Designing an antibody against a bacterial DUF1844 domain-containing protein

The target is a bacterial DUF1844 domain-containing protein, whose residues are written without a prefix: MPQGVDLEDLTPEERTRVEEAAREMAQVREQIASVPASEVIANHLMGFYELTAIHLSQDPPNLAEASVAIDAMRAVVEGLQGRLGNNEPTLVQALSQLQLAFVQLTDEHRGGNEAGARQAASARSDDDNPWTA

The starting antibody Fv, with heavy (H:) and light (L:) chain residues numbered sequentially along each chain, is: VH: DVQLKQSGPGLVQPSQSLSITCTVSGFSLTSFYVHWVRQSPGKGLEWLGVIWKLGFPMYNAAFISRLTISKDNSKSQVFFKMNSLQANDTGIYYCGRGPLLNQMDYWGQGTSVTVSS VL: DIQMTQTTSSLSASLGDRVTISCRASQDIGNSLNWYQQKPDGTVKLLIYYTNKLQSGVPSRFSGSGSGTDYSLTISNLEQEDIATYFCQQSSSLPLTFGGGTKLEIK

Predicted complex (target, then binder):
């Protein structure tokens, strides 16, 4: 039974929405379960990349939160070395670019260089962006 | 009931901008990727870009200088804007949902775009 | 970029036939291959993902197979509603790339 809600107390419209959401969840779970775990994990790593890029792009950059996301990504990439499938070289490159941007922004906080940080945080630049094809 | 509904057909003059809105229902934009592809007679289906769950956009390198993808999660809308259109940009433009980054399980109905010269 | 090739651009077959549509990748894509159906009105549906997994709601007469660089979509017992163009798409890396399509017509 979902979340302590009694379906018998819902209006017909509310019940329809709950049932549609449950079917949607089941379809998505089936799609995810049908592919190798390495592909799903790579997608989670892309989420850590996204989170890092968002924090680094703040004005001023949120270095504390970005470091948490970078550390999470690094832990998985290193722990699953050789096991991340076709995306592994791209993920390694993406991690390296985030680490470089983080160091450059740390230097900028103390008077360092802004240029590398803008490159790593910008999805619109194709310089050193591992996700741009 | 998952749906992606696109704004209607477009006629665009050369050098102008194309804007398409993809309005989604039956799912949250914070839980899925949304891709944009186009179909043209000369080039078939081409991937243009994607907006990630938290709003990070990625673009095909061939389009990155003139394409912006953004979204408003509270309105369930994804916005596609492409500048400097030329005749070879004529085609049908689709948005599509991805539960994983490299997948499109539901597609919008398509927006026919004609760039007259 | 990974190039996807469908060498047969058009195919005619009779109702009840078994039809096979081929797709080749320019490099090993590790079974990361999807099939889409585009109806004449332009609507597009996902049929098969990850080479051989049937999307929910797709009839079981559709199946997929392949590995490495060579993949195929099979339609057993062809029906009138199967008039469409069929596209393969690799999902191994960005940019997503598609085959040129195979238009299926019923005699």
């Amino acid at each position: 039974m979902p979340q302590g809600v009694d379906l018998e107390d819902l209006t017909p419209e509310e019940r329809t929405r709950v049932e549609e959401a449950a079917r949607e969840m089941a379809q998505v779970r089936e799609q995810i379960a049908s592919v190798p775990a390495s592909e799903v994990i790579a997608n989670h790593l892309m989420g850590f990349y996204e989170l890092t890029a968002i924090h680094l792009s703040q004005d001023p950059p949120n270095l504390a939160e970005a470091s948490v996301a970078i550390d999470a990504m690094r832990a998985v990439v290193e722990g699953l070395q050789g096991r991340l499938g076709n995306n592994e070289p791209t993920l390694v490159q993406a991690l390296s670019q985030l680490q470089l941007a983080f160091v450059q922004l740390t230097d900028e906080h103390r008077g360092g260089n802004e240029a590398g940080a803008r490159q790593a945080a910008s999805a619109r630049s194709d310089d050193d962006n591992p996700w741009t094809a | 009931d998952v749906q992606l509904k696109q704004s209607g057909p477009g006629l665009v003059q050369p050098s102008q901008s194309l804007s398409i809105t993809c309005t989604v229902s039956g799912f949250s934009l914070t839980s899925f990727y949304v891709h944009w592809v186009r179909q043209s007679p000369g080039k078939g289906l081409e991937w243009l870009g994607v907006i990630w769950k938290l709003g990070f956009p990625m673009y095909n390198a061939a389009f990155i200088s003139r394409l912006t993808i953004s979204k408003d999660n509270s309105k369930s809308q994804v916005f596609f804007k492409m500048n400097s259109l030329q005749a070879n940009d004529t085609g049908i433009y689709y948005c599509g949902r991805g539960p994983l980054l490299n997948q499109m399980d539901y597609w919008g109905q398509g927006t026919s775009v004609t760039v007259s010269s | 970029d990974i190039q996807m090739t469908q060498t047969t651009s058009s195919l005619s077959a009779s109702l009840g036939d078994r039809v096979t549509i081929s797709c080749r990748a320019s490099q090993d894509i590790g079974n990361s291959l999807n099939w889409y159906q585009q109806k004449p009105d332009g609507t597009v549906k996902l049929l098969i993902y990850y080479t051989n997994k049937l999307q929910s709601g797709v009839p079981s007469r559709f199946s997929g197979s392949g590995s490495g660089t060579d993949y195929s979509l099979t339609i057993s017992n062809l029906e009138q509603e199967d008039i469409a163009t069929y596209f393969c798409q690799q999902s191994s890396s960005l940019p997503l790339t598609f085959g040129g399509g195979t238009k299926l017509e019923i005699k």

Every structure and binding effect described here is a computed prediction, and none has been measured.

1. Is H:L54V a favourable change for binding the target? Prediction: no, it is strongly unfavourable compared with the starting design, our first running best. H:L54, in CDR-H2, rests against E50 and I54 on a target helix, and its backbone forms a hydrogen bond with E50. Valine is also hydrophobic, but it is shorter and branches closer to the backbone, so it may fit this spot poorly. The mutant cannot be placed reliably on the target, which leaves that explanation tentative.

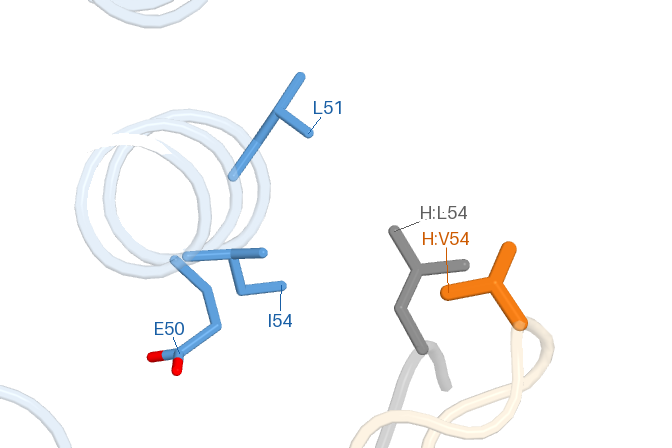
H:L54V beside target residues E50, L51 and I54, with the old side chain in gray, the new one in orange and the target's residues in blue. Throughout, dashed lines are the polar contacts of just the one model drawn; a bond that most other predictions lack is treated as absent in the text.

2. How does H:L54K alter the way the binder recognises the target? Prediction: recognition worsens greatly. Lysine might seem a natural partner for the acidic E50, but the leucine it replaces also lies against the hydrophobic I54, where a flexible, charged side chain is probably a poor substitute. Again, no dependable bound structure emerges to show the new contacts, and leucine stays.

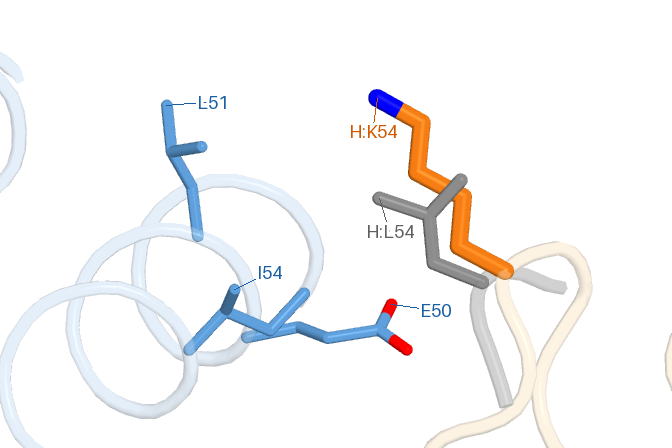
H:L54K with target residues E50, L51 and I54.

3. Should we expect H:P99I to boost binding? Prediction: yes, a boost is likely. The proline, in CDR-H3, only grazes V28 and Q31, whereas isoleucine settles against both and reaches I32 as well. A larger hydrophobic side chain plausibly fills space that proline leaves open along this helix. Nearby, H:Q103 gains a hydrogen bond to Q31. Farther away, H:I64 and H:L67 lose their contacts with R124, and H:I64 meets T132 instead. This mutant becomes the running best.

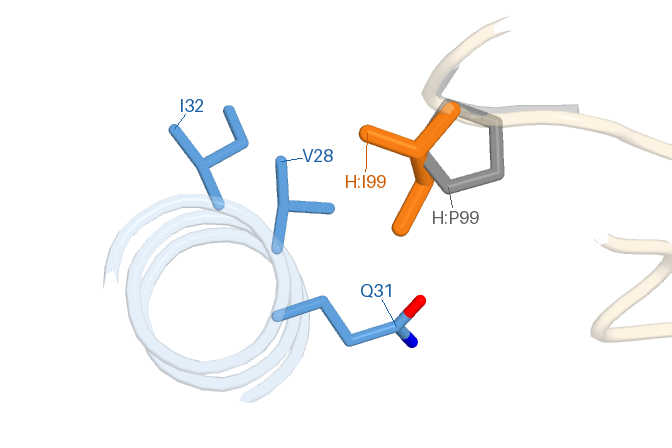
H:P99I with target residues V28, Q31 and I32.

4. Which direction does binding move with H:L54I? Prediction: steeply downward. Isoleucine matches leucine in size and is similarly hydrophobic, yet this mutant has no trustworthy placement on the target either. Taken with the valine and lysine results, this suggests that the spot beside E50 and I54 needs leucine's particular shape as well as its nonpolar character. The running best keeps H:L54.

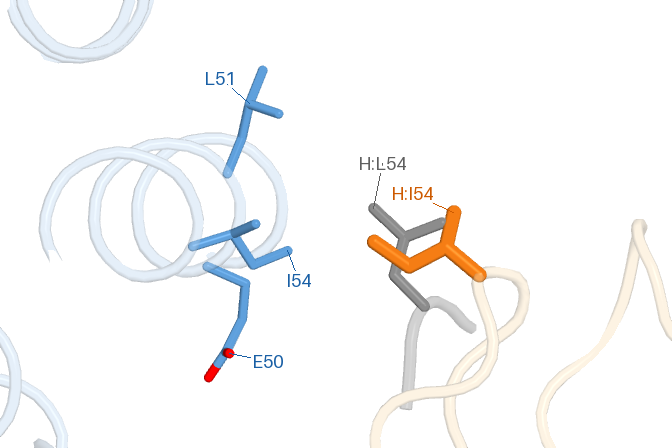
H:L54I with target residues E50, L51 and I54.

5. Would you call H:R97V a favourable change for binding? Prediction: it is neutral, neither helpful nor harmful. H:R97, at the base of CDR-H3, forms a salt bridge with E24, while valine makes no lasting contact with the target. Elsewhere, H:I99 loses I32, L:Y49 gains V35, and the hydrogen bond from L:S92 to N86 gives way to one from the backbone of L:I29. The salt bridge may be worth little, or these shifts may offset its loss. With no clear gain, arginine is retained.

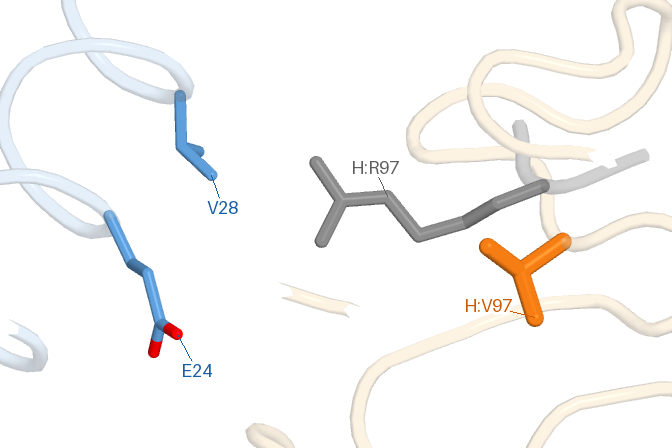
H:R97V with target residues E24 and V28.

6. What does L:Y49W do to recognition of the target? Prediction: recognition worsens. L:Y49, a framework residue just before CDR-L2, lies against Q31 and S34. Tryptophan keeps both and adds V35, but H:W52 loses its contact with W131 and H:I64 loses T132. The bulkier ring may nudge the binder out of position, although the local contacts alone do not explain the decline. Tyrosine stays.

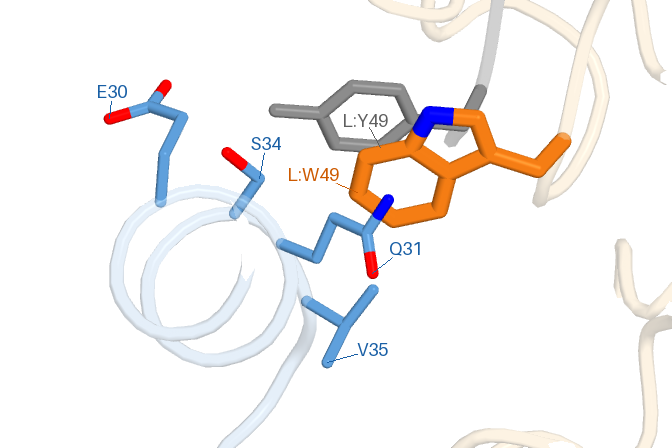
L:Y49W with target residues E30, Q31, S34 and V35.

7. Is H:W52F likely to boost binding? Prediction: yes, and by a large margin. In CDR-H2, tryptophan presses against M46, Y49, E50 and W131, while phenylalanine keeps only M46 and E50. Across the interface, L:Y49 gains V35 and L:Y50 gains E39, though hydrogen bonds from H:D105 to Q31 and from L:S92 to N86 disappear. One reading is that a compact, wholly nonpolar ring fits better against this helix and lets the rest of the binder settle. Touching more target residues does not necessarily make a side chain better. This mutant, which also carries H:P99I, is now the running best.

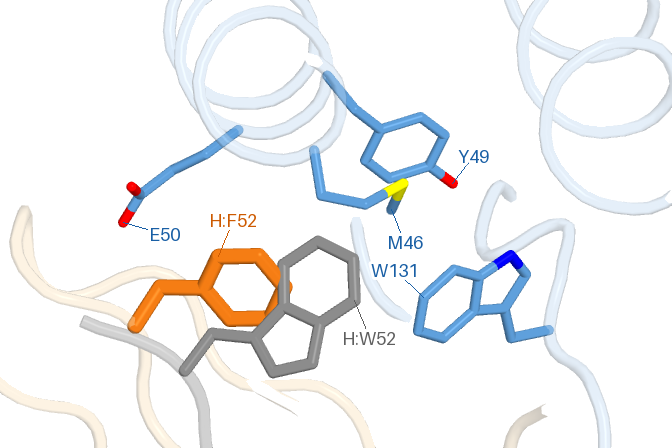
H:W52F with target residues M46, Y49, E50 and W131.

8. Which way does binding move when H:L54V, L:D28Q and L:S32F are made together? Prediction: sharply downward. H:V54 still lies against E50 and I54 but lacks leucine's backbone hydrogen bond to E50. In CDR-L1, L:Q28 gives up the backbone hydrogen bond that aspartate makes with N86, while L:F32 rests on E39, which serine only brushes. L:Y50 loses E39, and H:L100 shifts from N43 to V35. H:L54V is a likely contributor, given its predicted harm alone in mutant 1, but the effects of the light-chain mutations cannot be separated. None is kept.

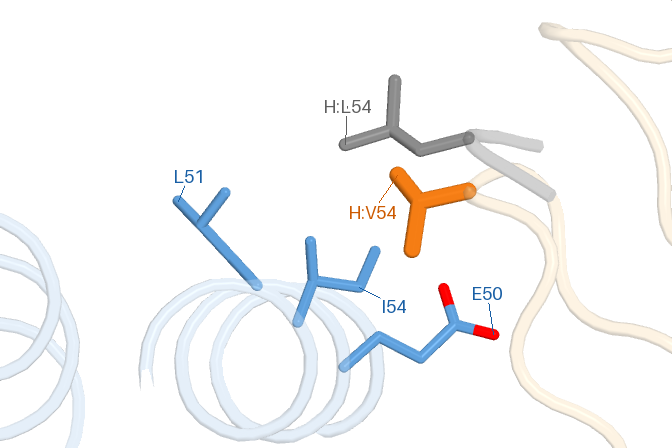
H:L54V with target residues E50, L51 and I54.

9. Could you say whether L:S93K favours binding? Prediction: it is neither favourable nor harmful. This CDR-L3 serine has no consistent contact with the target, and the longer lysine only skims W131. The backbone hydrogen bond from L:D28 to N86 is also lost. The position seems peripheral enough to accept a charge without profiting from it, and the running best is unchanged.

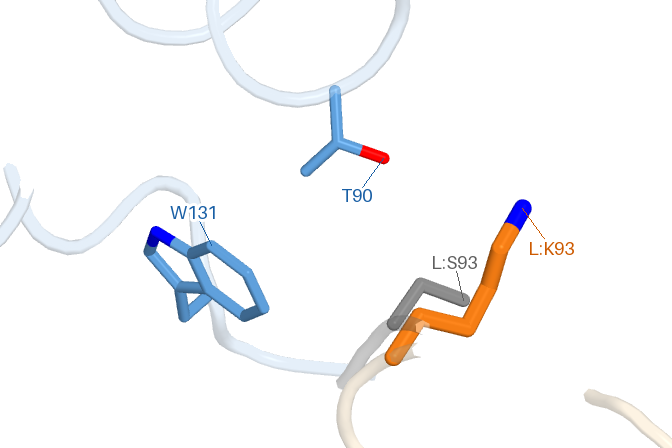
L:S93K with target residues T90 and W131.

10. How do H:Y33L, H:F56I and L:Y50F together alter recognition? Prediction: recognition gets worse. In CDR-H1, leucine at H:33 touches N43 as lightly as tyrosine does. In CDR-H2, H:I56 preserves phenylalanine's contacts with E50 and A53, including the backbone hydrogen bond to E50. The clearest local change is in CDR-L2, where L:Y50 spans V35, P36 and E39 but L:F50 retains only P36. Elsewhere, H:L101 loses M46 and H:V2 loses E24, despite new hydrogen bonds to E39 and Q31. The tyrosine hydroxyl at L:50 may help position its ring, but no single mutation can be blamed, and all are dropped.

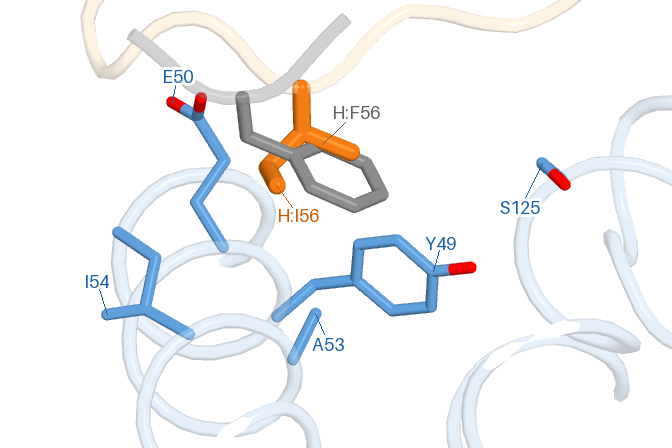
H:F56I with target residues Y49, E50, A53, I54 and S125.

11. Should we expect a boost from combining H:F52Y, H:M58L and H:L100H? Prediction: no, expect a large decline. H:Y52 meets M46 and E50, just as phenylalanine does. H:58, also in CDR-H2, trades methionine's contact with Y49 for leucine's with W131. In CDR-H3, histidine at H:100 keeps N43 and adds I32 and V40, while neighbouring H:L101 loses M46 and L:Y49 loses a hydrogen bond to S34. Both the new hydroxyl and the histidine bring polar atoms near hydrophobic target residues, which could be costly, but this mutant cannot apportion the effect. The running best stands.

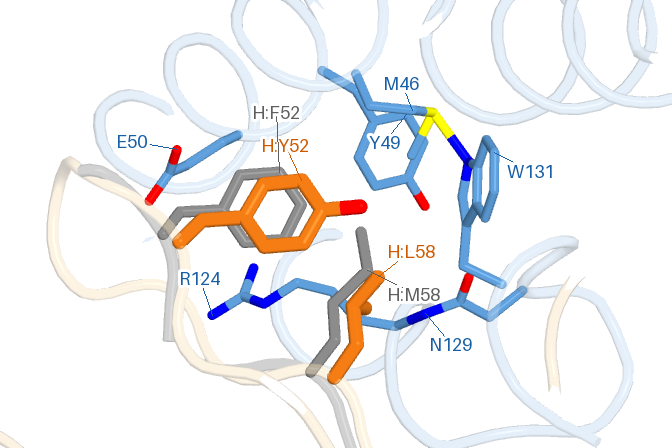
H:M58L and H:F52Y with target residues M46, Y49, E50, R124, N129 and W131.

12. Where does binding go with H:L100M, H:D105N and L:S56Y combined? Prediction: upward. Methionine at H:100 keeps leucine's contact with N43 and extends to V40, as suits a long, flexible, nonpolar side chain. H:D105N removes a negative charge from CDR-H3, with both old and new residues only lightly touching Q31. In CDR-L2, L:Y56 lays a broad ring against Q27, which serine scarcely reaches. Fuller packing at V40 and Q27 is a plausible explanation, but the credit belongs to the group. All three mutations enter the running best.

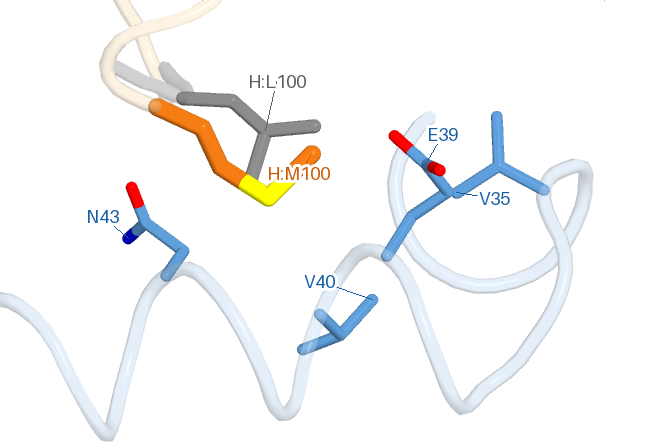
H:L100M with target residues V35, E39, V40 and N43.

13. Is L:S92A a favourable change for binding? Prediction: it is about neutral. In the running best, this CDR-L3 serine makes only glancing contact with N86, N87 and T90, and alanine just brushes N87. The serine hydroxyl therefore appears to contribute little, even though it forms a hydrogen bond with N86 in the starting design. The mutation is not carried forward.

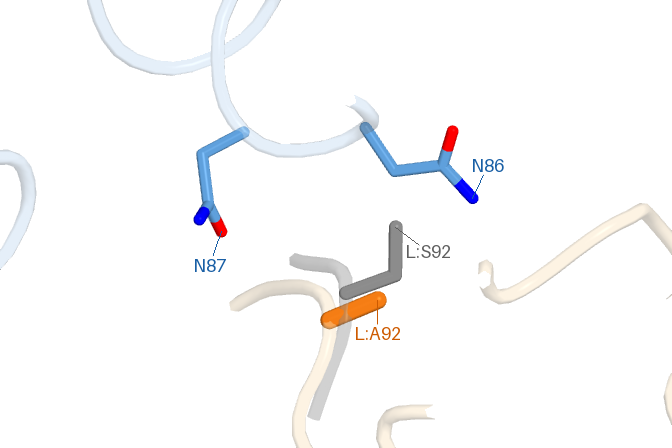
L:S92A with target residues N86 and N87.

14. How does H:F52Y alone affect recognition of the target? Prediction: recognition worsens greatly. Tyrosine still lies against M46 and E50, and H:L54 gains L51, but H:I99 loses its packing against Q31 and I32. The added hydroxyl may be hard to accommodate in a snug site, shifting the binder enough to loosen CDR-H3. This mutation could thus account for much of the predicted decline in mutant 11. Phenylalanine stays.

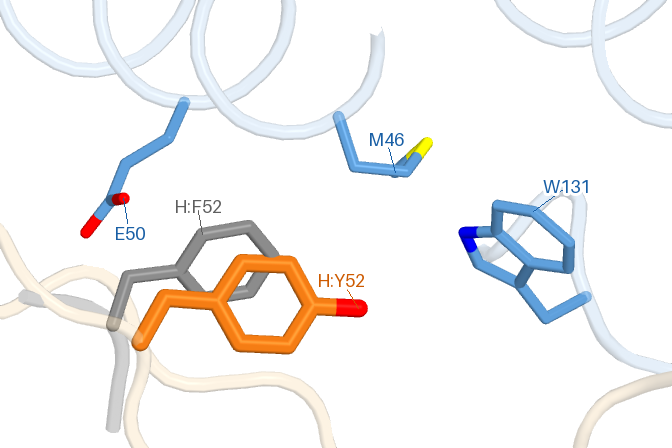
H:F52Y with target residues M46, E50 and W131.

15. Can we expect H:F52W to boost binding? Prediction: no, expect a steep decline. Restoring tryptophan brings back its contacts with Y49 and W131 alongside M46 and E50. H:L54 also gains L51, and H:Y59 and H:I64 engage R124. These additions do not explain the result, but it mirrors mutant 7. Both tryptophan and tyrosine are larger than phenylalanine and carry a polar group, so the site probably prefers the smaller, plain ring, which is kept.

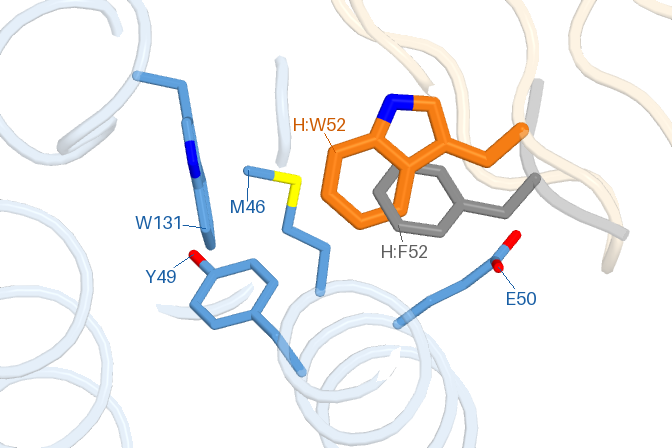
H:F52W with target residues M46, Y49, E50 and W131.

16. In which direction does L:D28S move binding? Prediction: nowhere; it stays about flat. Serine preserves this CDR-L1 position's hydrogen bond to N86, which is made through the backbone and need not depend on aspartate's charge. H:Y59 and H:L67 gain contacts with R124 without evident benefit. The running best keeps aspartate.

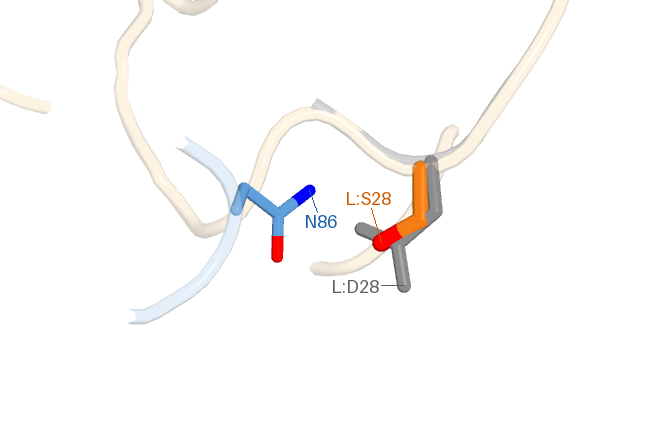
L:D28S with target residue N86.

The best design overall is mutant 12, which carries H:W52F, H:P99I, H:L100M, H:D105N and L:S56Y. It is predicted to bind far better than the starting design, and its interface is modelled with confidence. Its sequence is: VH: DVQLKQSGPGLVQPSQSLSITCTVSGFSLTSFYVHWVRQSPGKGLEWLGVIFKLGFPMYNAAFISRLTISKDNSKSQVFFKMNSLQANDTGIYYCGRGIMLNQMNYWGQGTSVTVSS VL: DIQMTQTTSSLSASLGDRVTISCRASQDIGNSLNWYQQKPDGTVKLLIYYTNKLQYGVPSRFSGSGSGTDYSLTISNLEQEDIATYFCQQSSSLPLTFGGGTKLEIK

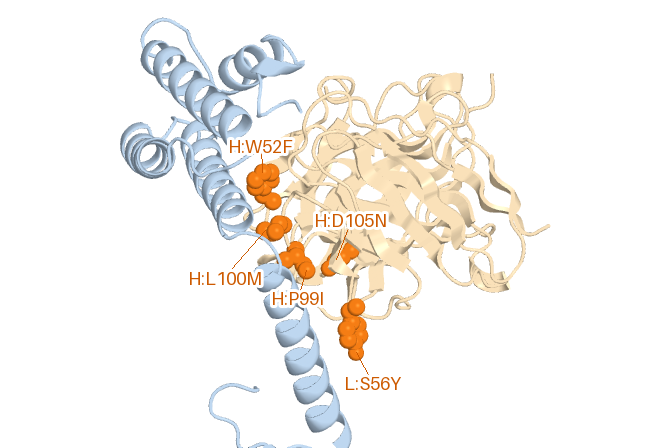
The whole final complex, with the target in pale blue, the binder in pale orange and the side chains that differ from the start as orange spheres.

What does this target want from a binder? The predictions favour closely fitted hydrophobic side chains against its helices. The strongest preferences lie in CDR-H2: phenylalanine at H:52 against M46 and E50, and leucine at H:54 against E50 and I54, supported by backbone hydrogen bonds from H:54, H:55 and H:56 to E50. In CDR-H3, they favour isoleucine at H:99 over V28, Q31 and I32. Methionine at H:100 against V40 and N43, asparagine at H:105 and tyrosine at L:56 against Q27 are favoured as a set. Tyrosines at L:49 and L:50 cover Q31, S34, V35, P36 and E39, though the evidence for L:50 comes only from a combined mutant.

The predictions argue against tryptophan or tyrosine at H:52, valine, isoleucine or lysine at H:54, and tryptophan at L:49. They are largely indifferent to the single mutations tried at H:97, L:28, L:92 and L:93, even where a salt bridge is lost. Overall, they favour filling open space with a well-shaped side chain and avoiding extra bulk or polarity where the fit is already close.